# Reshaping a nanobody against a phage baseplate plug protein

An arginine stands out on the surface studied here, a lone positive side chain among tyrosines, small polar residues and aliphatic groups. It belongs to the target, a phage baseplate plug family protein from Enterobacterales, and the binder was a 117-residue nanobody. Every structure and every binding outcome below is a computational prediction, not an experimental measurement.

Target sequence: MTSSVSRLPLTTENQEFDSSISGVTYKFRLLWRGEFWTLDMMDSSGDAIINGIPLVTGVDLLGQYAHLSLGFSLYVINSTGDDDPTDTTLGVTSNLYIVTE

Starting nanobody: QVQLQESGGGLVQPGGSLRLSCAASGSSRILILMGWYRQAPGKQRELVAAIDILGLAIYADSVKGRFTISRDNAKNTVYLQMNSLKPEDTAVYYCTAGELNGAGGYWGQGTQVTVSS

Folding the sequences together gives this model.
Amino acid sequence: MTSSVSRLPLTTENQEFDSSISGVTYKFRLLWRGEFWTLDMMDSSGDAIINGIPLVTGVDLLGQYAHLSLGFSLYVINSTGDDDPTDTTLGVTSNLYIVTE
Amino acid sequence: QVQLQESGGGLVQPGGSLRLSCAASGSSRILILMGWYRQAPGKQRELVAAIDILGLAIYADSVKGRFTISRDNAKNTVYLQMNSLKPEDTAVYYCTAGELNGAGGYWGQGTQVTVSS
């Protein structure tokens, strides 16, 4: 019944890391594009699953990828309002959450 | 559909303390963020503090070190412990909550806090 929520430990710099979600390891890469962040998601071998997802606040970032049946959702939530994350707010006031059902 | 009920406001002397509470009801989804805003007469509403479901809290600079936000996830309730109150803290304090799906925030009716000698 209750969803499981965790927070990805992001910083304000370009970054890449692994995360295990429901026993499956994914590689995530966050890149600042000058005005917005993008998220790349890769499998454990480094092969691309989805590239270039813009980090926008308040929506399931994976909503248009339901056909991949990944089993989790990704949300950006800004503690101070509705603005999207910047190069000074990512991992500070704008955080990325993983939700598994 | 989410309803927020604030309590704990009142009149207090400078240097005193108050604890605000806000209980959320009617949500069928995760309340990822809960928090407090305040609005003094003639001023814009400002963020006081917010806390996510995992316990990460942020504070306005004007209240850091004096106010503490916490939440009880089992009760869907957020608290604001306000210590070392100053006349500048006088305002209506509004509880807020946000559901995970980004459907916009919910707001309480507000509770008055007055700091006066």

Numbering runs sequentially along each chain, without an antibody scheme. Edited residues always belong to the binder, and the residues they touch belong to the target.

In the starting model, binder D52 formed a salt bridge with that arginine, target R7, and a hydrogen bond with target Y97. The binder's CDR1 loop lay against V5, I77, S79 and Y97, and CDR3 reached Y75 and V99. Each step was made from, and compared with, the best design so far.

## 1. R29G, I53N, L56G and G102L

In CDR2, L56 had packed against R7, while I53 only brushed V5. R29 and G102 grazed Y75 and G58, respectively. The variant ranked lower and was dropped. N53 and binder I32 now packed on V5, but G56 scarcely reached R7. Losing the leucine's nonpolar cover over the arginine may have outweighed the added contacts.

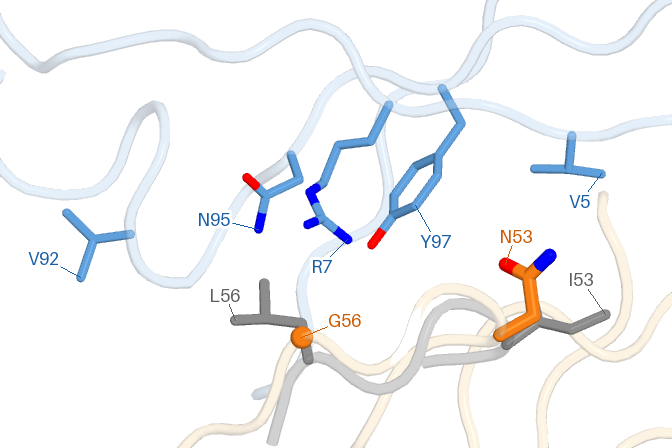
L56G and I53N near target V5, R7 and Y97, with old side chains gray, new ones orange and target residues blue. These views use one predicted model apiece and draw its polar contacts as dashes; the description keeps to bonds found in a majority of the models.

## 2. A50S, L54I, I58Y and G102L

L54 had rested on S6 and R7, and I58 on S79. A50 lightly touched S79, as G102 did G58. The predicted loss was large. S50 hydrogen-bonded to the S79 backbone and Y58 lay on T80 and T93, but I54 kept only S6. Binder D52 also lost its salt bridge and L100 its contact with V99. The loosened hold on R7 was a plausible cause.

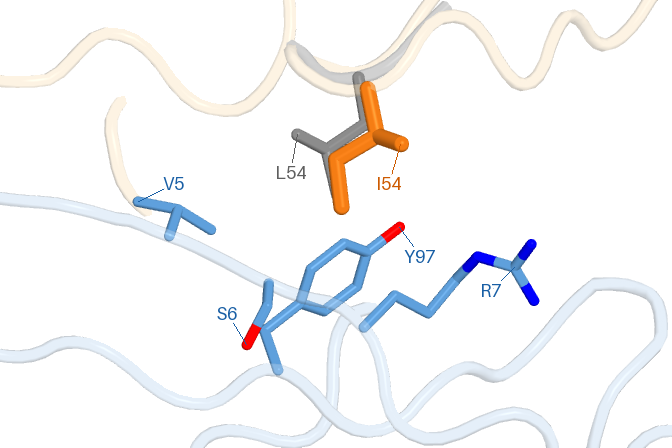
L54I beside target V5, S6, R7 and Y97.

## 3. L54F, I58N and A103M

The CDR2 residues L54 and I58 lay on S6 and R7 and on S79, respectively, while A103 in CDR3 had no stable partner. The modelled interface improved, and this became the best design so far.

F54 spread across V5, S6, R7 and Y97. N58 hydrogen-bonded to S79 and the V92 backbone and packed on T93, whereas M103 only grazed S79 and binder L100 lost V99. A broad ring probably suited the strand surface, and an amide the polar loops, though their contributions could not be separated.

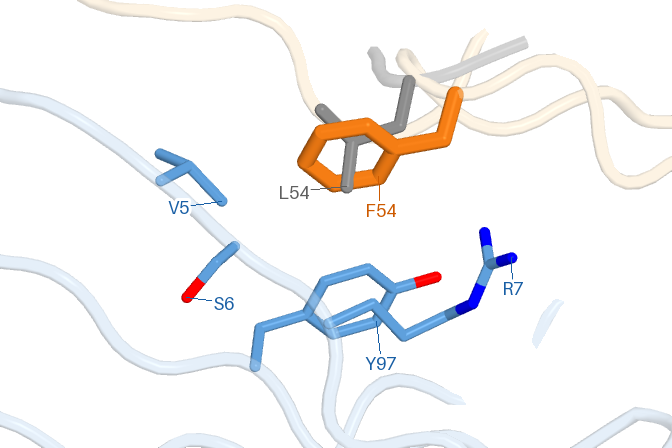
L54F among target V5, S6, R7 and Y97.

## 4. F54Y, L56E, N58Q and L100F

F54 had covered V5, S6, R7 and Y97, with L56 also on R7. N58 bonded to S79 and V92, and L100 lay on Y75. These edits were predicted to diminish binding sharply. Y54 gained a hydrogen bond to the V5 backbone, E56 a salt bridge with R7, and F100 contact with V99. However, Y54 left Y97 and Q58 lost the S79 hydrogen bond. The new polar interactions may not have repaid the cost of shedding water.

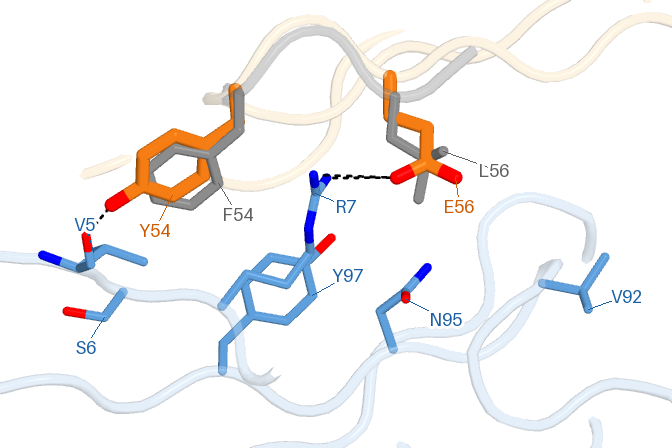
F54Y and L56E near target V5, S6, R7 and Y97.

## 5. R29V, I32V and F54L

R29 had no lasting contact, I32 packed on V5, I77 and Y97, and F54 spanned V5 to R7 and Y97. The ranking was essentially unchanged, and the edits were not kept. V32 lost V5 and L54 retreated to S6 and R7, while binder I53 moved onto V5, perhaps compensating. The ring at 54 therefore seemed dispensable in this setting.

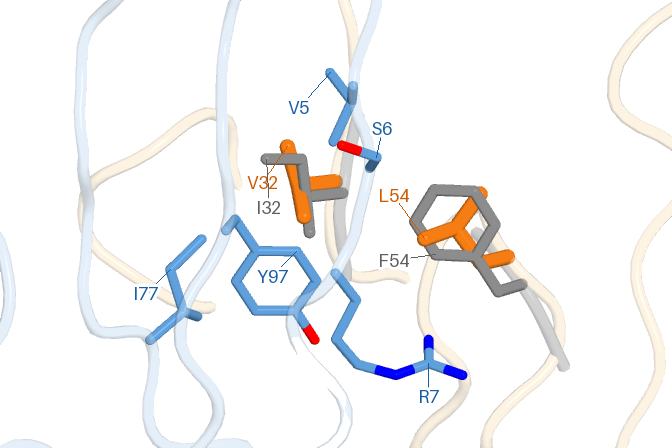
F54L and I32V with target V5, S6, R7, I77 and Y97.

## 6. R29T, L100M and G102S

Of these residues, only L100 had a firm contact, with Y75; G102 skimmed I77. A predicted loss followed. M100 traded Y75 for V99, while T29 and S102 found no steady partner. Binder A50 and N58 packed on S79, but N58 lost its bond to the V92 backbone. These mixed shifts in contact did not clearly explain the result.

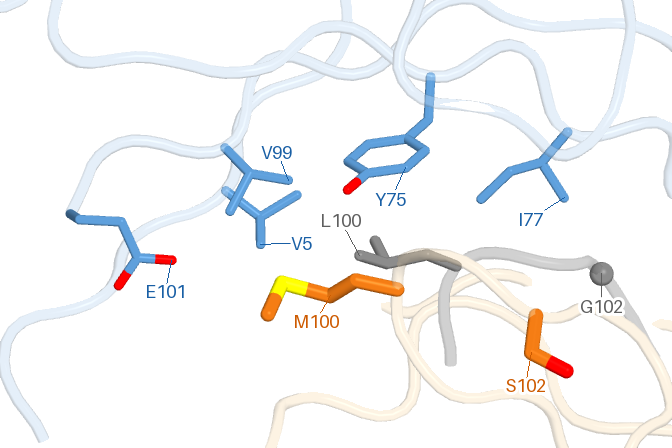
L100M and G102S near target Y75, I77 and V99.

## 7. D52A, L56I and L100V

D52 had linked R7 and Y97, with L56 against R7 and L100 against Y75. The variant ranked far lower and could not be placed reliably on the target. Alanine can form neither of the aspartate's polar bonds, making D52A the likeliest cause, although the other edits may have contributed.

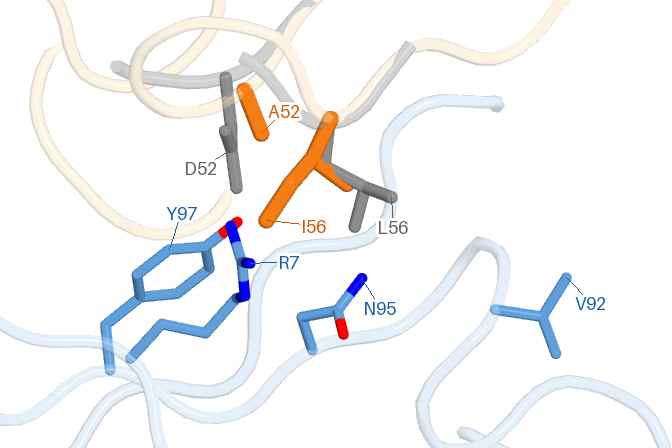
L56I and D52A near target R7 and Y97, with the variant laid onto the earlier design's pose.

## 8. A50M, N58S and L100I

A50 had just reached S79, N58 engaged S79, V92 and T93, and L100 met Y75. The modelled interface deteriorated. M50 packed on S79, I100 on Y75 and V99, and binder N101 on Y75. S58 kept the S79 hydrogen bond but lost V92 and T93, suggesting that serine was too short to span these loops.

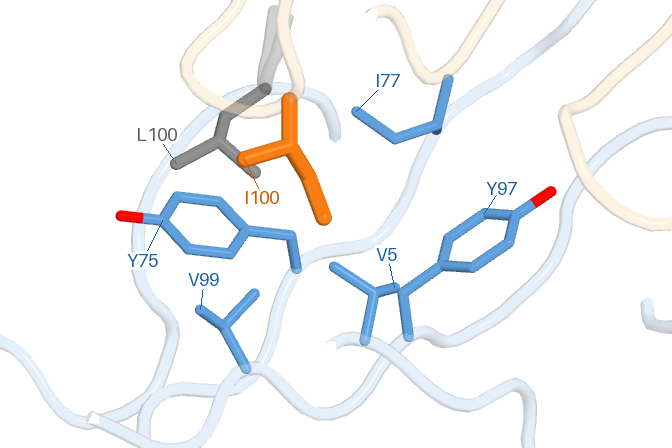
L100I among target Y75, I77, Y97 and V99.

## 9. A50Q, D52Y, L100F and N101D

D52 had held R7 and Y97, and L100 lay on Y75, while A50 and N101 lightly touched S79 and G58, respectively. The result was a large predicted loss. The nanobody adopted a different pose, with Y52 on V5, F100 on S79, Q50 unengaged and D101 paired with R7. Moving the acid from CDR2 to CDR3 may have drawn the binder into this less favorable orientation.

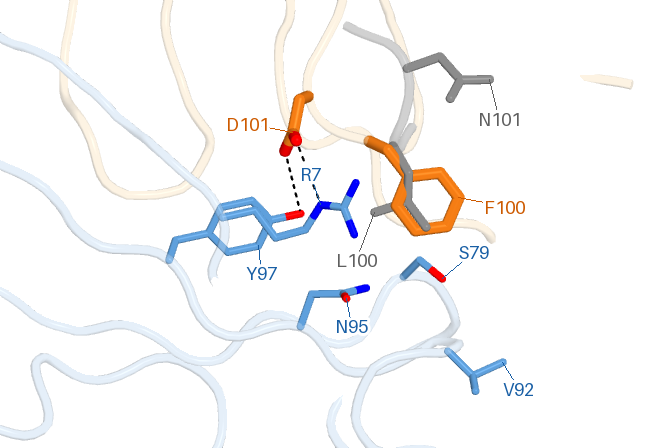
L100F and N101D near target R7 and S79, with the old binder laid onto the new pose.

## 10. R29K, L33N and L56P

L33 had packed on I77 and S79, and L56 on R7; R29 was free of the target. The design fell far down the ranking, and no dependable pose emerged. Asparagine probably made a poor partner for nonpolar I77, and proline may have distorted CDR2.

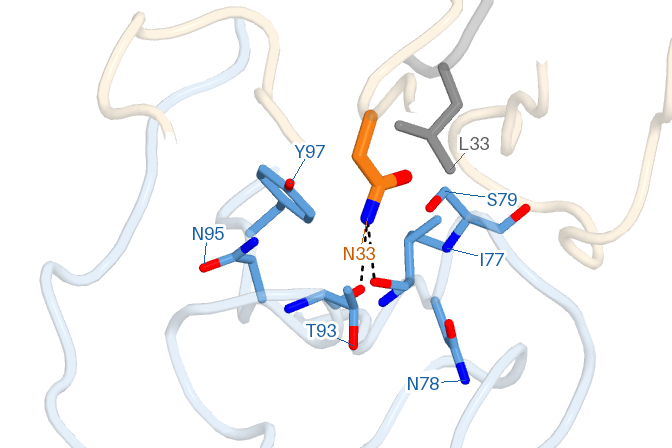
L33N beside target I77, N78 and S79.

## 11. I30S, F54D, L56R and L100P

All the replaced residues were hydrophobic: I30 on S3 and V5, F54 on V5 to R7 and Y97, L56 on R7, and L100 on Y75. Predicted binding diminished greatly, leaving the binding mode uncertain. The edits removed much of the nonpolar surface, and R56 would have brought a like charge close to target R7.

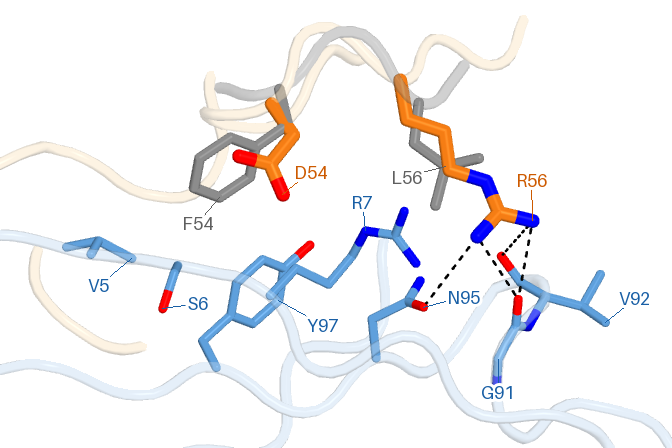
L56R and F54D near target V5, S6, R7 and Y97.

## 12. I30L, N58R, L100F and N101H

I30 had touched S3 and V5, N58 had engaged S79, V92 and T93, L100 lay on Y75, and N101 brushed G58. The modelled interface deteriorated severely. F100 added V99 and H101 bonded to the G58 backbone, but L30 lost S3, and R58 retained only T93. Arginine was probably too long to reproduce the asparagine's hydrogen bonds.

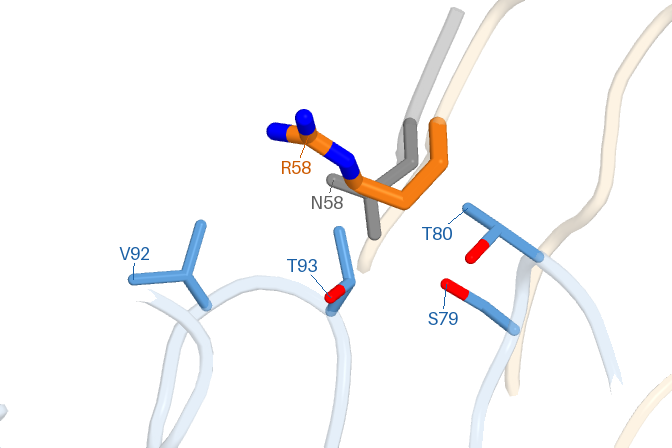
N58R beside target S79, T80, V92 and T93.

## 13. I32N, L33R, L56A and L100Y

I32 and L33 had together covered V5, I77, S79 and Y97, flanked by L56 on R7 and L100 on Y75. This combination ranked much lower, with no trustworthy placement. Polar and charged groups in CDR1 presumably clashed with the hydrophobic character of the target's strands.

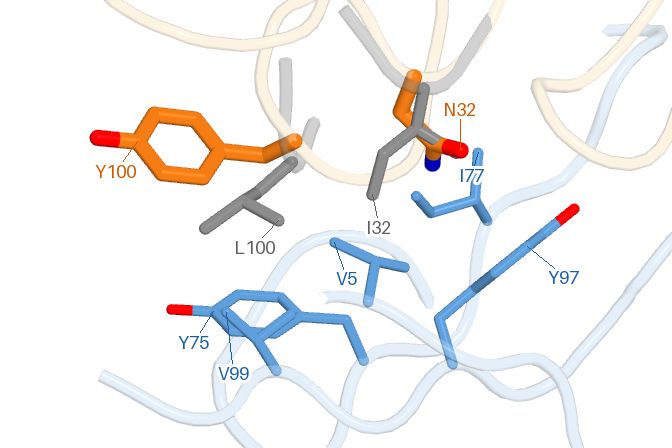
L100Y and I32N near target V5, Y75, I77 and Y97, with the variant laid onto the earlier design's pose.

## 14. D52E, L100I and G104R

D52 had bonded to R7 and Y97, L100 packed on Y75, and G104 had no regular contact. Predicted binding held about level, so the best design so far stood. E52 preserved both polar bonds, suggesting that the carboxylate mattered more than its reach. R104 bonded to the N78 backbone, I100 exchanged Y75 for V99, and binder A50 packed on S79. Binder L56 left R7 and N58 lost its V92 bond, so gains and losses may have cancelled.

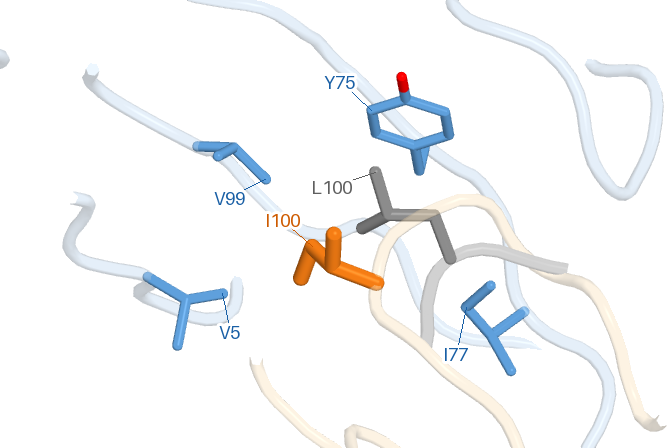
L100I near target Y75, I77 and V99.

## 15. G98L, L100I, N101R and G102S

Within CDR3, G98 had no steady partner, L100 rested on Y75, N101 grazed G58 and G102 grazed I77. The edits were predicted to boost binding and were carried forward as the best design so far.

L98 packed on I77, and I100 on Y75, Y97 and V99. R101 lay along V99 and formed a salt bridge with target E101, while S102 made no lasting contact. Binder M103 settled onto G58 and Y75, and A50 onto S79. L100I and G102S had both appeared earlier without a gain, so the benefit probably involved L98, R101 or the combination.

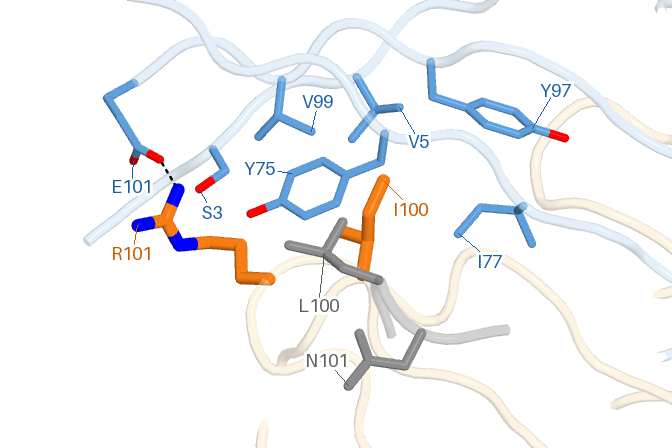
L100I and N101R with target Y75, Y97, V99 and E101.

## 16. I32Y, A50L, N58Y and I100S

I32 had packed on V5, I77 and Y97, and I100 on Y75, Y97 and V99. A50 touched S79, and N58 held S79 and T93. The predicted loss was steep, and the pose was unresolved. The larger side chains may have crowded the interface, while serine at 100 would have uncovered a hydrophobic patch.

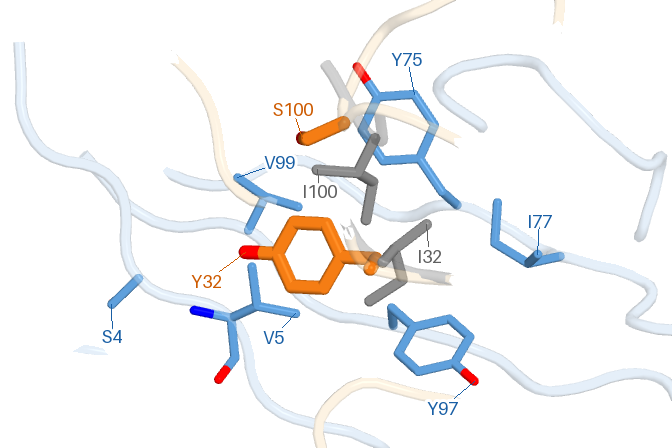
I32Y and I100S near target V5, Y75, I77, Y97 and V99, with the variant laid onto the earlier design's pose.

## 17. I30Y, I32M, L56V and I100R

I30 had met S3 and V5, I32 lay on V5, I77 and Y97, L56 on R7, and I100 on Y75, Y97 and V99. The variant ranked far lower and yielded no credible complex. Placing a charge on the nonpolar patch at 100 was a plausible cause, alongside the altered shape of CDR1.

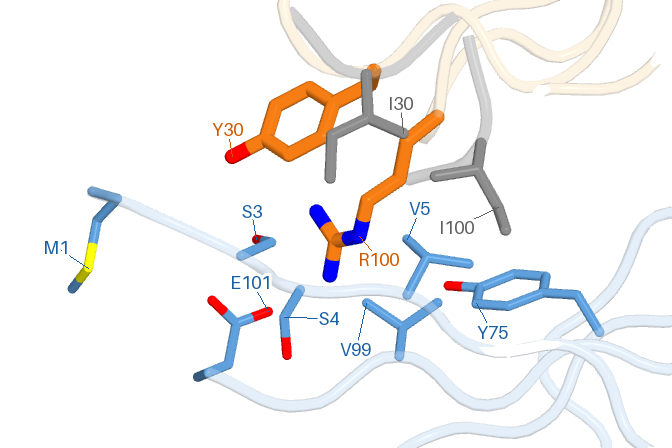
I100R and I30Y near target S3, V5, Y75 and V99, with the variant laid onto the earlier design's pose.

## What the predictions favor

The best design overall came from step 15 and carried L54F, I58N, G98L, L100I, N101R, G102S and A103M. It ranked far higher than the start, and its interface was predicted with confidence.

Final nanobody: QVQLQESGGGLVQPGGSLRLSCAASGSSRILILMGWYRQAPGKQRELVAAIDIFGLANYADSVKGRFTISRDNAKNTVYLQMNSLKPEDTAVYYCTALEIRSMGGYWGQGTQVTVSS

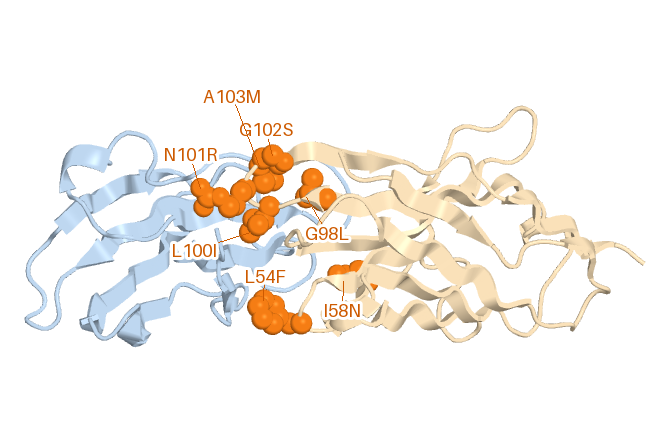
The final complex, with the target pale blue, the binder pale orange and side chains that differ from the start as orange spheres.

Because edits always came in groups, the preferences at individual positions remain inferences. The predictions favor an acid at binder position 52, aspartate or glutamate, to engage target R7 and Y97. Beside it they favor phenylalanine or leucine at 54 and leucine at 56. At 58, asparagine appeared to suit the polar loops around target S79 and T93.

Across the target's strands, the models favor aliphatic side chains at binder positions 30, 32, 33, 98 and 100, together covering V5, Y75, I77, Y97 and V99. Methionine at 103 extended that cover, and arginine at 101 paired with target E101 at its edge.

The predictions argue against removing the acid at 52, putting polar, charged or aromatic residues at 30, 32, 33 or 100, and introducing proline at contact positions. Every variant that replaced L56 or N58 also ranked lower, even when it added a salt bridge or hydrogen bond.